Designing a minibinder against a GTP-binding protein from the TACK group

The target, a GTP-binding protein or possibly one domain of it: MLWKKEKPNFPEVEFDGERYYVVSIKDLANLDGYKVKFKGVVEDKPEVIYYAAGWAWSISSRIIEEDHGHMTVFRISGYEVRFKGVALVRKGEKVVIYGKIKDGCVEARVIEGQYAIFKS

The starting binder, 76 residues long: QKLARKAKKRRKLARYLKEFVREYLEDSGEDKELEEILDAFDEFKAKKQNLKKLMEIIKQFFSGFSGTEIEFKDFQ

Backbone model:
């Protein structure tokens, strides 16, 4: 270890056995590598992307392929949010995000929307 | 009055689910069977049990290959 990283001074909550710093969007820039919980508004229409070795497009017939899945991607206040799975949220929807900041993006584990909670 | 509020909430949730899934299918691909189910579902006459069936169909459609656990909020 060439240097010791200071522990952030934010409240913490536990969700599904993981601890998250409760922060606002303005704090995200200084929290790369940390698990955070924050609120935001979905800025653009979420894109649901299939990914797999070899690619498969048919949604209704893909249940048996092991190396594929969905990724939901959208932005909140300029930050790209990546959720491994399908999050049924819309542009303009207020959400709560639980995730890890990595390389300036948010790797979301939980998205709480208006009607449902989505867990990866 | 209480019953009317619950019916209105169910109608809004049903409409939300139908609109979202249709938008997803338009962008990502088509599923005629699911579209027929959505078209046949009357959100203005949605009963609690019928809405639960729609929600289960949607959960199964996405969870089978997405790995996403979906927990729908207060719709009882």
């Amino acid at each position: 270890m060439l240097w010791k990283k200071e522990k952030p001074n934010f409240p913490e909550v536990e969700f599904d056995g993981e601890r998250y710093y409760v922060v606002s969007i303005k704090d995200l820039a200084n929290l790369d590598g940390y698990k955070v919980k924050f609120k935001g508004v979905v800025e653009d229409k979420p894109e649901v992307i299939y990914y797999a070795a070899g690619w498969a497009w048919s949604i209704s017939s893909r249940i048996i392929e092991e190396d594929h899945g969905h990724m939901t991607v959208f932005r909140i206040s300029g930050y790209e949010v990546r959720f491994k799975g399908v999050a049924l949220v819309r542009k303009g929807e207020k959400v709560v995000i639980y995730g890890k900041i990595k390389d300036g993006c948010v790797e979301a584990r939980v998205i709480e929307g208006q009607y449902a909670i989505f867990k990866s | 009055q209480k019953l009317a509020r619950k019916a209105k909430k169910r109608r809004k949730l049903a409409r939300y689910l139908k609109e979202f899934v249709r938008e997803y299918l338009e962008d990502s691909g088509e599923d005629k069977e699911l579209e027929e189910i959505l078209d046949a579902f009357d959100e203005f006459k949605a009963k609690k049990q019928n809405l639960k069936k729609l929600m289960e169909i949607i959960k199964q459609f996405f969870s089978g290959f997405s790995g996403t656990e979906i927990e729908f909020k207060d719709f009882q």

The site centered on a target strand running from Ala116 to Lys119, with the loop from Gly113 to Tyr115 leading into it. Nearby lay a second loop, which included Val86, Leu88 and Arg90, and the strand residues Val48, His70, Phe83 and Glu112. The binder laid its first and third helices against this surface and paired a short strand, residues 69 to 72, with the target's strand.

All structures, and all verdicts on whether binding rose, fell or held steady, came from computation rather than experiment. Each round mutated the best design so far, called the parent sequence.

Round 1. S28H/E71K changed binder Ser28, a first-helix residue that grazed target Val48, and Glu71, which paired its backbone with target Ile117 and formed a salt bridge with Lys119. Predicted binding was essentially unchanged, and the pair was not kept. His28 packed against Val48 and hydrogen-bonded to its backbone, while Lys71 preserved the strand pairing without the salt bridge. Binder Glu23 gained a salt bridge to target Lys45, and Phe20 lost touch with target Val89 and Arg90. Gains and losses may have cancelled.

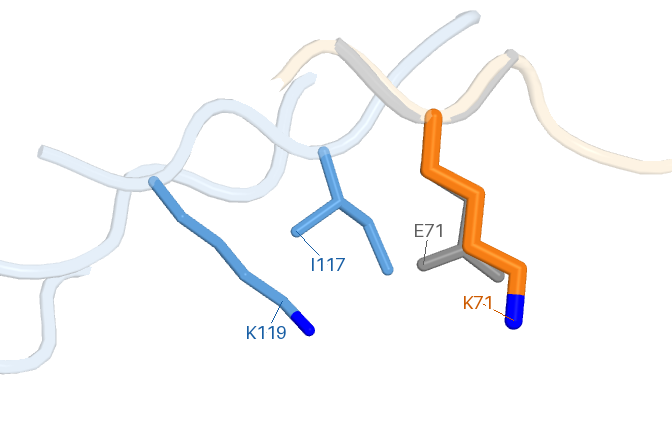
E71K beside target Ile117 and Lys119, with the old side chain in gray, the new one in orange and target residues in blue. In every panel, a dashed line is a polar contact in that particular model; the text counts only contacts that most of the models share.

Round 2. I58Q/I70L altered binder Ile58, which brushed target Leu88 from the third helix, and Ile70, which rested on target Phe118 from the strand. The variant ranked lower and was dropped. It could not be placed reliably on the target, so its contacts were unknown. A polar group on the helix or the loss of a strand-favoring, β-branched side chain could have been responsible.

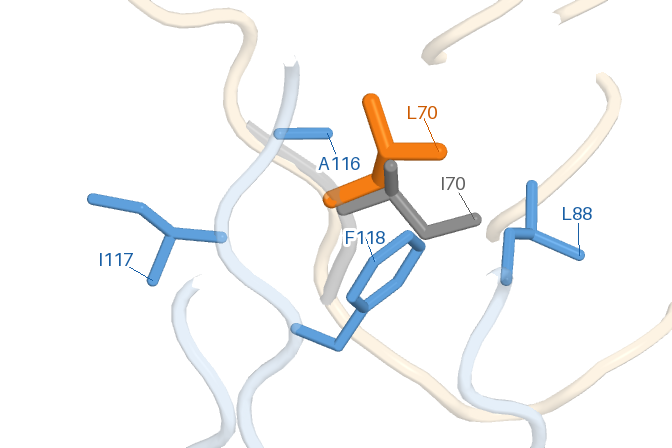
I70L with target Leu88, Ala116, Ile117 and Phe118.

Round 3. L13A/K73R replaced two binder residues that touched target Tyr115. Leu13 lay against it from the first helix. Lys73, just past the strand, paired with its backbone, contacted Gln114, hydrogen-bonded to the Gly113 backbone and formed a salt bridge with Glu112. Computed binding went down, and the parent sequence stayed. No dependable pose emerged. Alanine may have covered Tyr115 poorly, or arginine may have fitted badly despite keeping the charge.

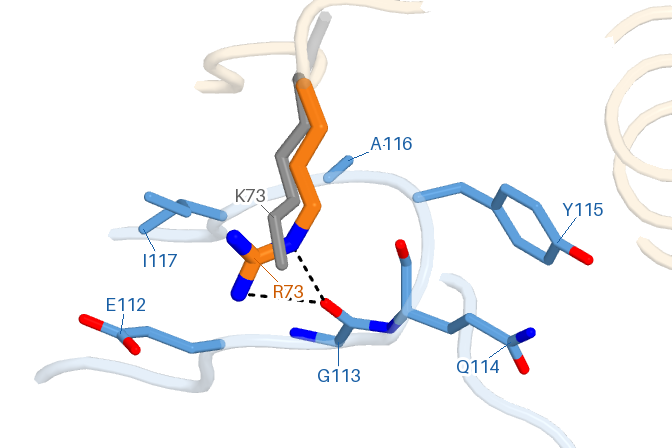
K73R with the target stretch from Glu112 to Ile117.

Round 4. K12N/D27E mutated the binder's first helix, where Lys12 only skimmed target Tyr115 and Asp27 only skimmed target Lys45. The pair was predicted to be harmless but was not adopted. Neither new residue made a lasting contact, and binder Phe20 again lost Val89 and Arg90. Exchanging one marginal polar side chain for another apparently mattered little.

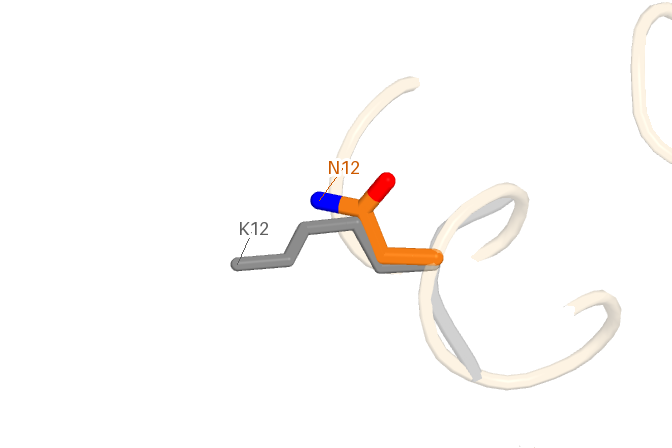
K12N, with the old binder laid onto the new pose and no target residue close enough to draw.

Round 5. F61V shrank binder Phe61, a third-helix residue with no consistent target contact. The variant ranked about level with the parent sequence, which was retained. Val61 also stayed clear of the target, suggesting that the interface did not need a ring here.

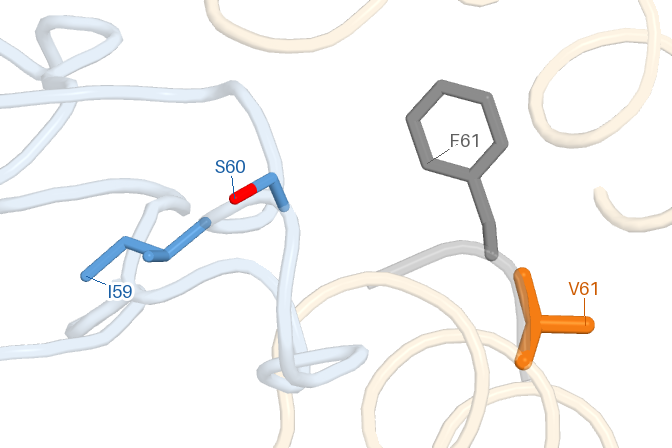
F61V with target Ile59 and Ser60.

Round 6. T68L/E69I changed the entrance to the binder's strand. Thr68 packed against target Phe83 and Phe118 and hydrogen-bonded to the Val86 backbone, while Glu69 lay against Lys119 and paired with its backbone. Predicted binding was reduced, and the mutations were discarded. The modelled pose was too uncertain to read. Leucine lacks threonine's hydroxyl and isoleucine lacks a charge to complement Lys119, so either loss might have mattered.

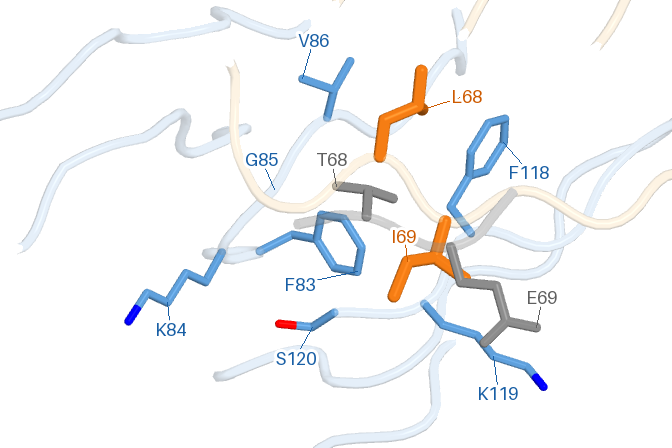
T68L/E69I with target residues including Phe83, Val86, Phe118 and Lys119.

Round 7. K12E/D27I returned to binder Lys12 and Asp27, with their faint contacts to target Tyr115 and Lys45. Computed binding went up sharply, and this variant became the parent sequence. Glu12 still only grazed Tyr115, but Ile27 packed against target Val48 and His70. The binder shifted, breaking the contacts of its Tyr16 with target Arg90 and Glu93 and the salt bridge from its Glu19 to Arg90. New hydrophobic packing by Ile27 was a plausible cause, since glutamate there had found no partner, though neither mutation was tested alone.

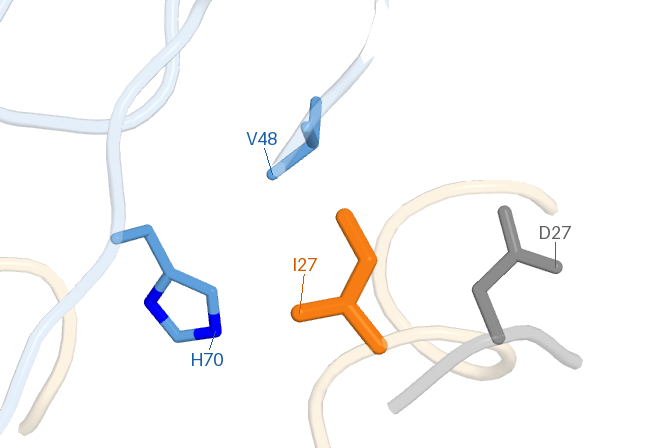
D27I with target Val48 and His70, the old binder laid onto the new pose.

Round 8. L13Y put an aromatic ring in place of binder Leu13, which leaned on target Tyr115. The mutation was predicted to be harmful and was left behind. Tyr13 kept the packing and added a hydrogen bond to the Tyr115 backbone, and the salt bridge between binder Glu19 and target Arg90 returned. These contacts did not explain the decline.

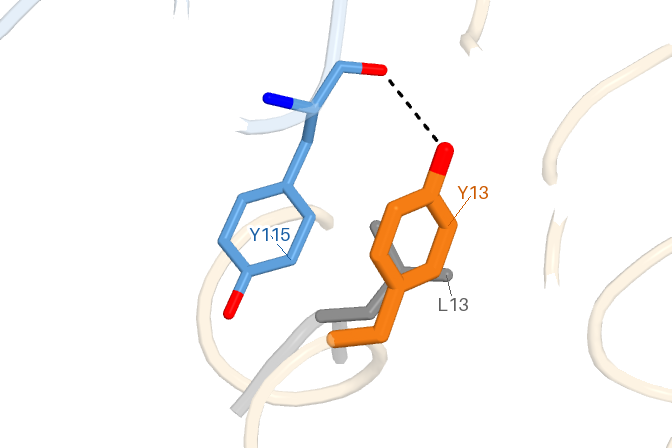
L13Y with target Tyr115.

Round 9. F62Y added a hydroxyl to binder Phe62, which sat against target Val86 from the third helix. Predicted binding was improved, and Tyr62 joined Glu12 and Ile27 in the parent sequence. The new residue hydrogen-bonded to the Val86 backbone and packed against Val86, Leu88 and Phe118. Tyrosine probably suited this spot because a loop can leave backbone groups free to accept a hydroxyl's hydrogen bond, while the ring covers the nonpolar side chains around them.

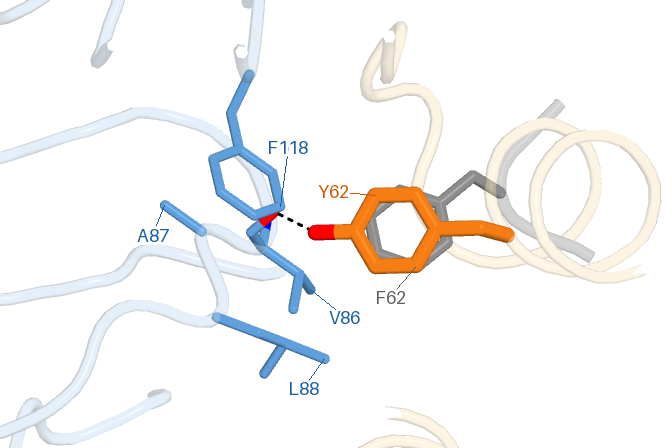
F62Y with target Val86, Ala87, Leu88 and Phe118.

Round 10. Y16K replaced binder Tyr16, a first-helix residue that in the current parent sequence packed against both target Arg90 and Tyr115. The variant ranked far lower and was set aside. Lys16 touched Tyr115 and hydrogen-bonded to it, but did not contact Arg90. Binder Leu13 also lost Tyr115, and Glu23 lost target Leu88. A flexible, positive side chain was probably a poor substitute for a broad ring next to an arginine.

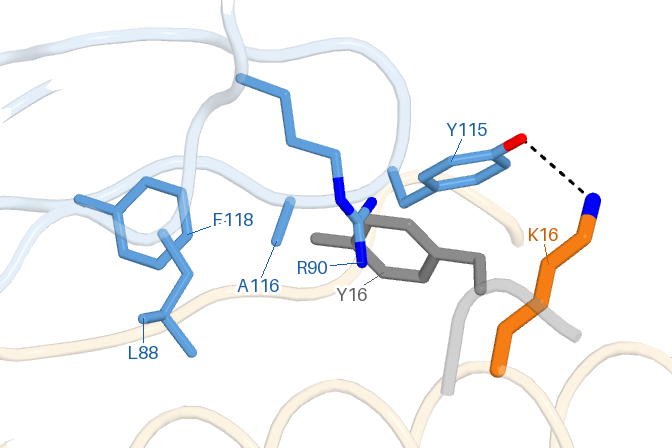
Y16K with target residues including Leu88, Arg90 and Tyr115.

Round 11. Y16M/E69Y changed the same binder tyrosine along with Glu69, the strand partner of target Lys119. Computed binding fell steeply, so neither mutation was kept. Both new residues retained their predecessors' contacts. Elsewhere, binder Phe20 and Tyr62 lost target Phe118 and Glu23 lost Leu88, while Glu12, Phe20 and Lys73 gained contacts with target Tyr115, Val86 and Ala116, respectively. Reaching the same neighbors may not have been enough without the ring, but E69Y could also have contributed.

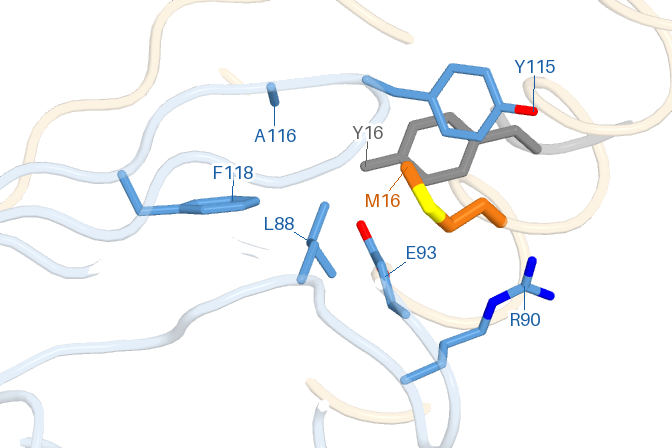
Y16M with target residues including Arg90, Glu93, Tyr115 and Phe118.

Round 12. Y16H/E23D gave binder position 16 a smaller ring beside target Arg90 and Tyr115 and shortened binder Glu23, which lay against target Leu88. The pair was predicted to be very harmful, and the parent sequence stood. His16 packed only against Tyr115, and Asp23 scarcely reached Leu88 and Arg90. Binder Tyr62 lost its hydrogen bond to Val86, although Phe20 gained target Ala116. Both replacements may have been too short, and their effects could not be separated.

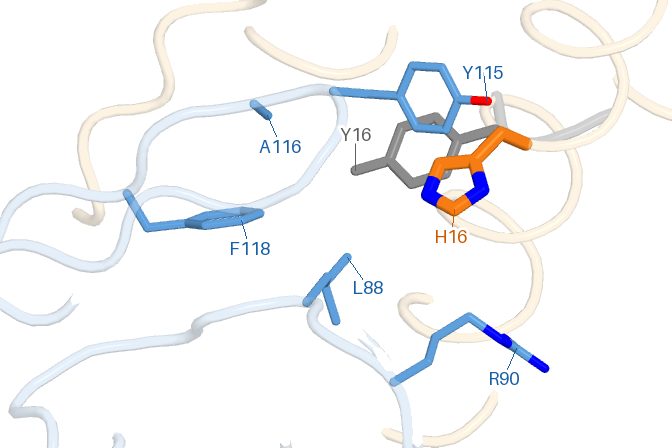
Y16H with target residues including Arg90, Tyr115 and Ala116.

Round 13. Y16I exchanged binder Tyr16, with its hold on target Arg90 and Tyr115, for a compact hydrophobic residue. Predicted binding was greatly reduced, and the tyrosine stayed. Ile16 contacted Tyr115 alone. Taken together, the four substitutions suggested that this position needed tyrosine's long, flat shape, and perhaps its hydroxyl, beyond mere hydrophobicity.

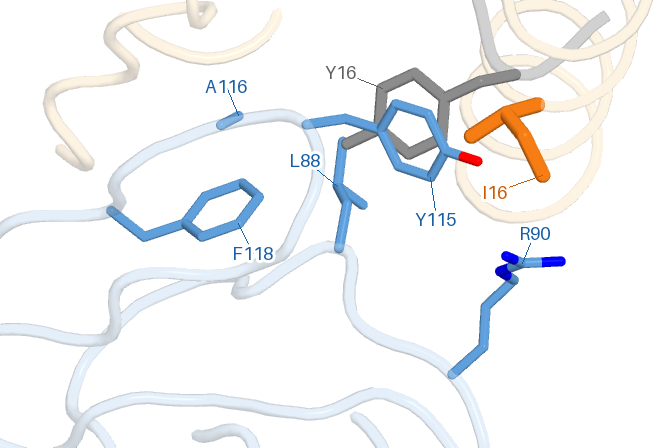
Y16I with target residues including Leu88, Arg90 and Tyr115.

Round 14. S66P/E71K changed binder Ser66, which touched target Val86 from the third helix, and Glu71, which by now only paired with the Ile117 backbone. This variant ranked lower and was not carried forward. Lys71 kept the pairing, but Pro66 made no stable contact. Binder Thr68 lost target Phe118, while Phe65 gained Val86. Because E71K had been tolerated in round 1, albeit in another setting, distortion of the helix by proline was the likelier cause.

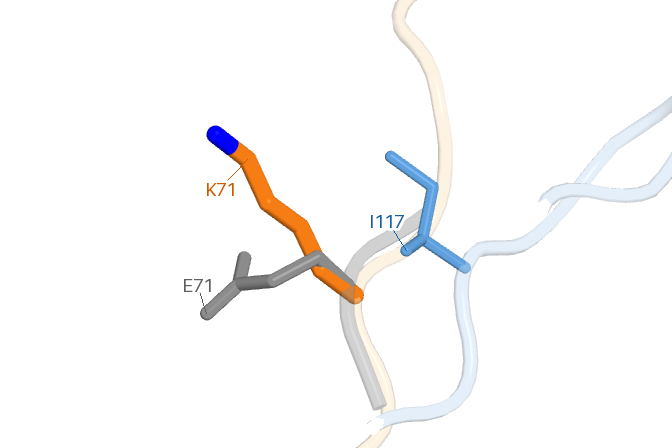
E71K with target Ile117.

Round 15. L13H/K73Y replaced binder Leu13, on target Tyr115, and Lys73, which contacted Tyr115 and Gly113 and formed the salt bridge with Glu112. Computed binding went down a long way, and the pair was rejected. His13 still packed against Tyr115. Tyr73 kept the backbone hydrogen bonds and spread along target Gln114 to Ile117, but gave up Glu112, and binder Glu23 lost Leu88. The missing salt bridge may have been costly, though histidine could share the blame, as a ring at position 13 had already ranked lower.

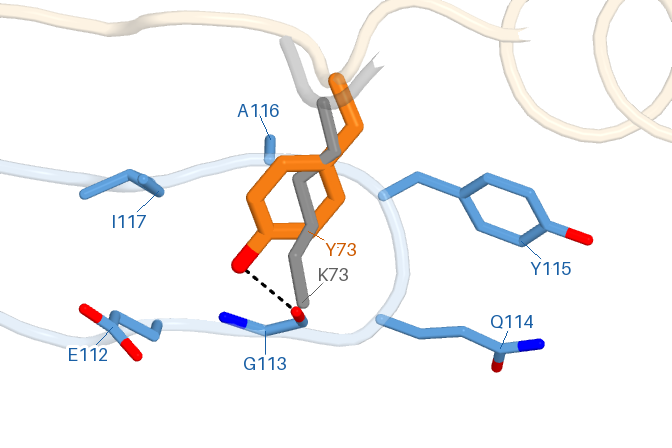
K73Y with the target stretch from Glu112 to Ile117.

Round 16. K52S shortened binder Lys52, a third-helix residue without a regular partner on the target. The mutation was predicted to be harmful and was not retained. Ser52 made no steady contact either, so the interface offered no explanation. Serine's weaker preference for helices was one possibility.

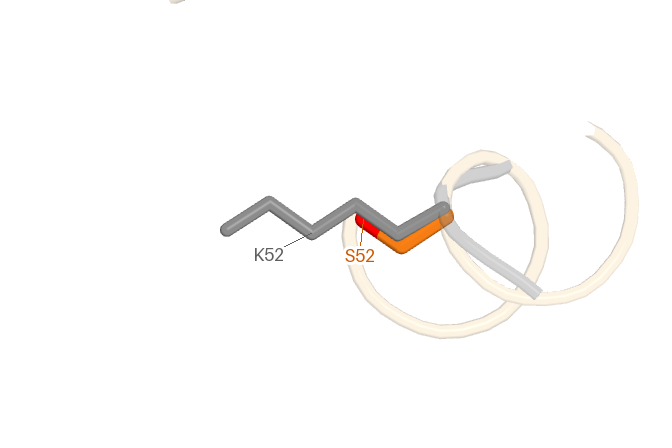
K52S, with no target residue close enough to draw.

Round 17. E71P/F72H changed the binder's strand, where Glu71 paired with the backbone of target Ile117 and Phe72 rested on Ala116. The variant ranked far lower, leaving the parent sequence in place. No trustworthy pose was found. Proline has no backbone NH to donate and may have disrupted the pairing, while histidine offered Ala116 a more polar surface.

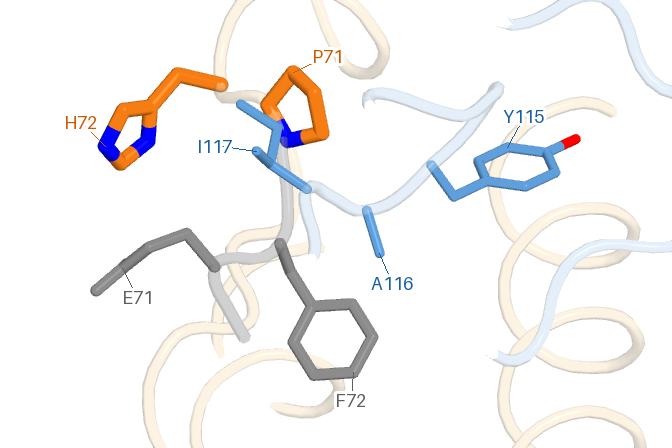
E71P/F72H with target Tyr115, Ala116 and Ile117, the variant laid onto the earlier design's pose.

The best design overall came from round 9 and carried K12E/D27I/F62Y. It ranked far higher than the start, and its interface was predicted with confidence.

Its sequence: QKLARKAKKRRELARYLKEFVREYLEISGEDKELEEILDAFDEFKAKKQNLKKLMEIIKQFYSGFSGTEIEFKDFQ

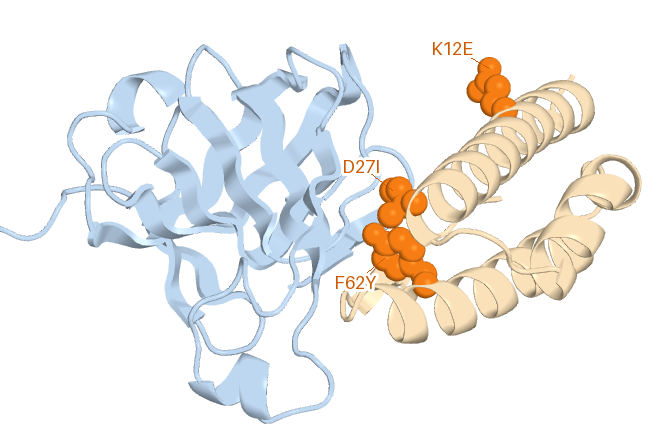
The whole final complex, with the target in pale blue, the binder in pale orange and the side chains that differ from the start as orange spheres.

The predictions favored a binder whose strand paired with the target through backbone hydrogen bonds, from binder residues 69, 71 and 73 to target Lys119, Ile117 and Tyr115. Nonpolar Ile70 and Phe72 covered target Ala116 and Phe118. At one end, binder Thr68 hydrogen-bonded to the Val86 backbone, and at the other Lys73 supplied a positive charge for Glu112. These residues were only mutated in pairs, so their individual roles remained inferences.

On the helices, the clearest predicted preferences were for tyrosine at binder position 16, spanning target Arg90 and Tyr115, and at 62, reaching the Val86 backbone while covering Leu88 and Phe118. Leucine was preferred at 13, against Tyr115, and the large computed gain came with hydrophobic Ile27 beside Val48, accompanied by Glu12. Binder Phe20 and Glu23 added packing on Leu88, and Glu19 paired with Arg90.

The predictions argued against replacing Tyr16, placing a ring at 13 or serine at 52 and, less directly, introducing proline at 66 or 71. They also warned against trusting extra contacts alone, since a new hydrogen bond accompanied lower computed binding at positions 13 and 16.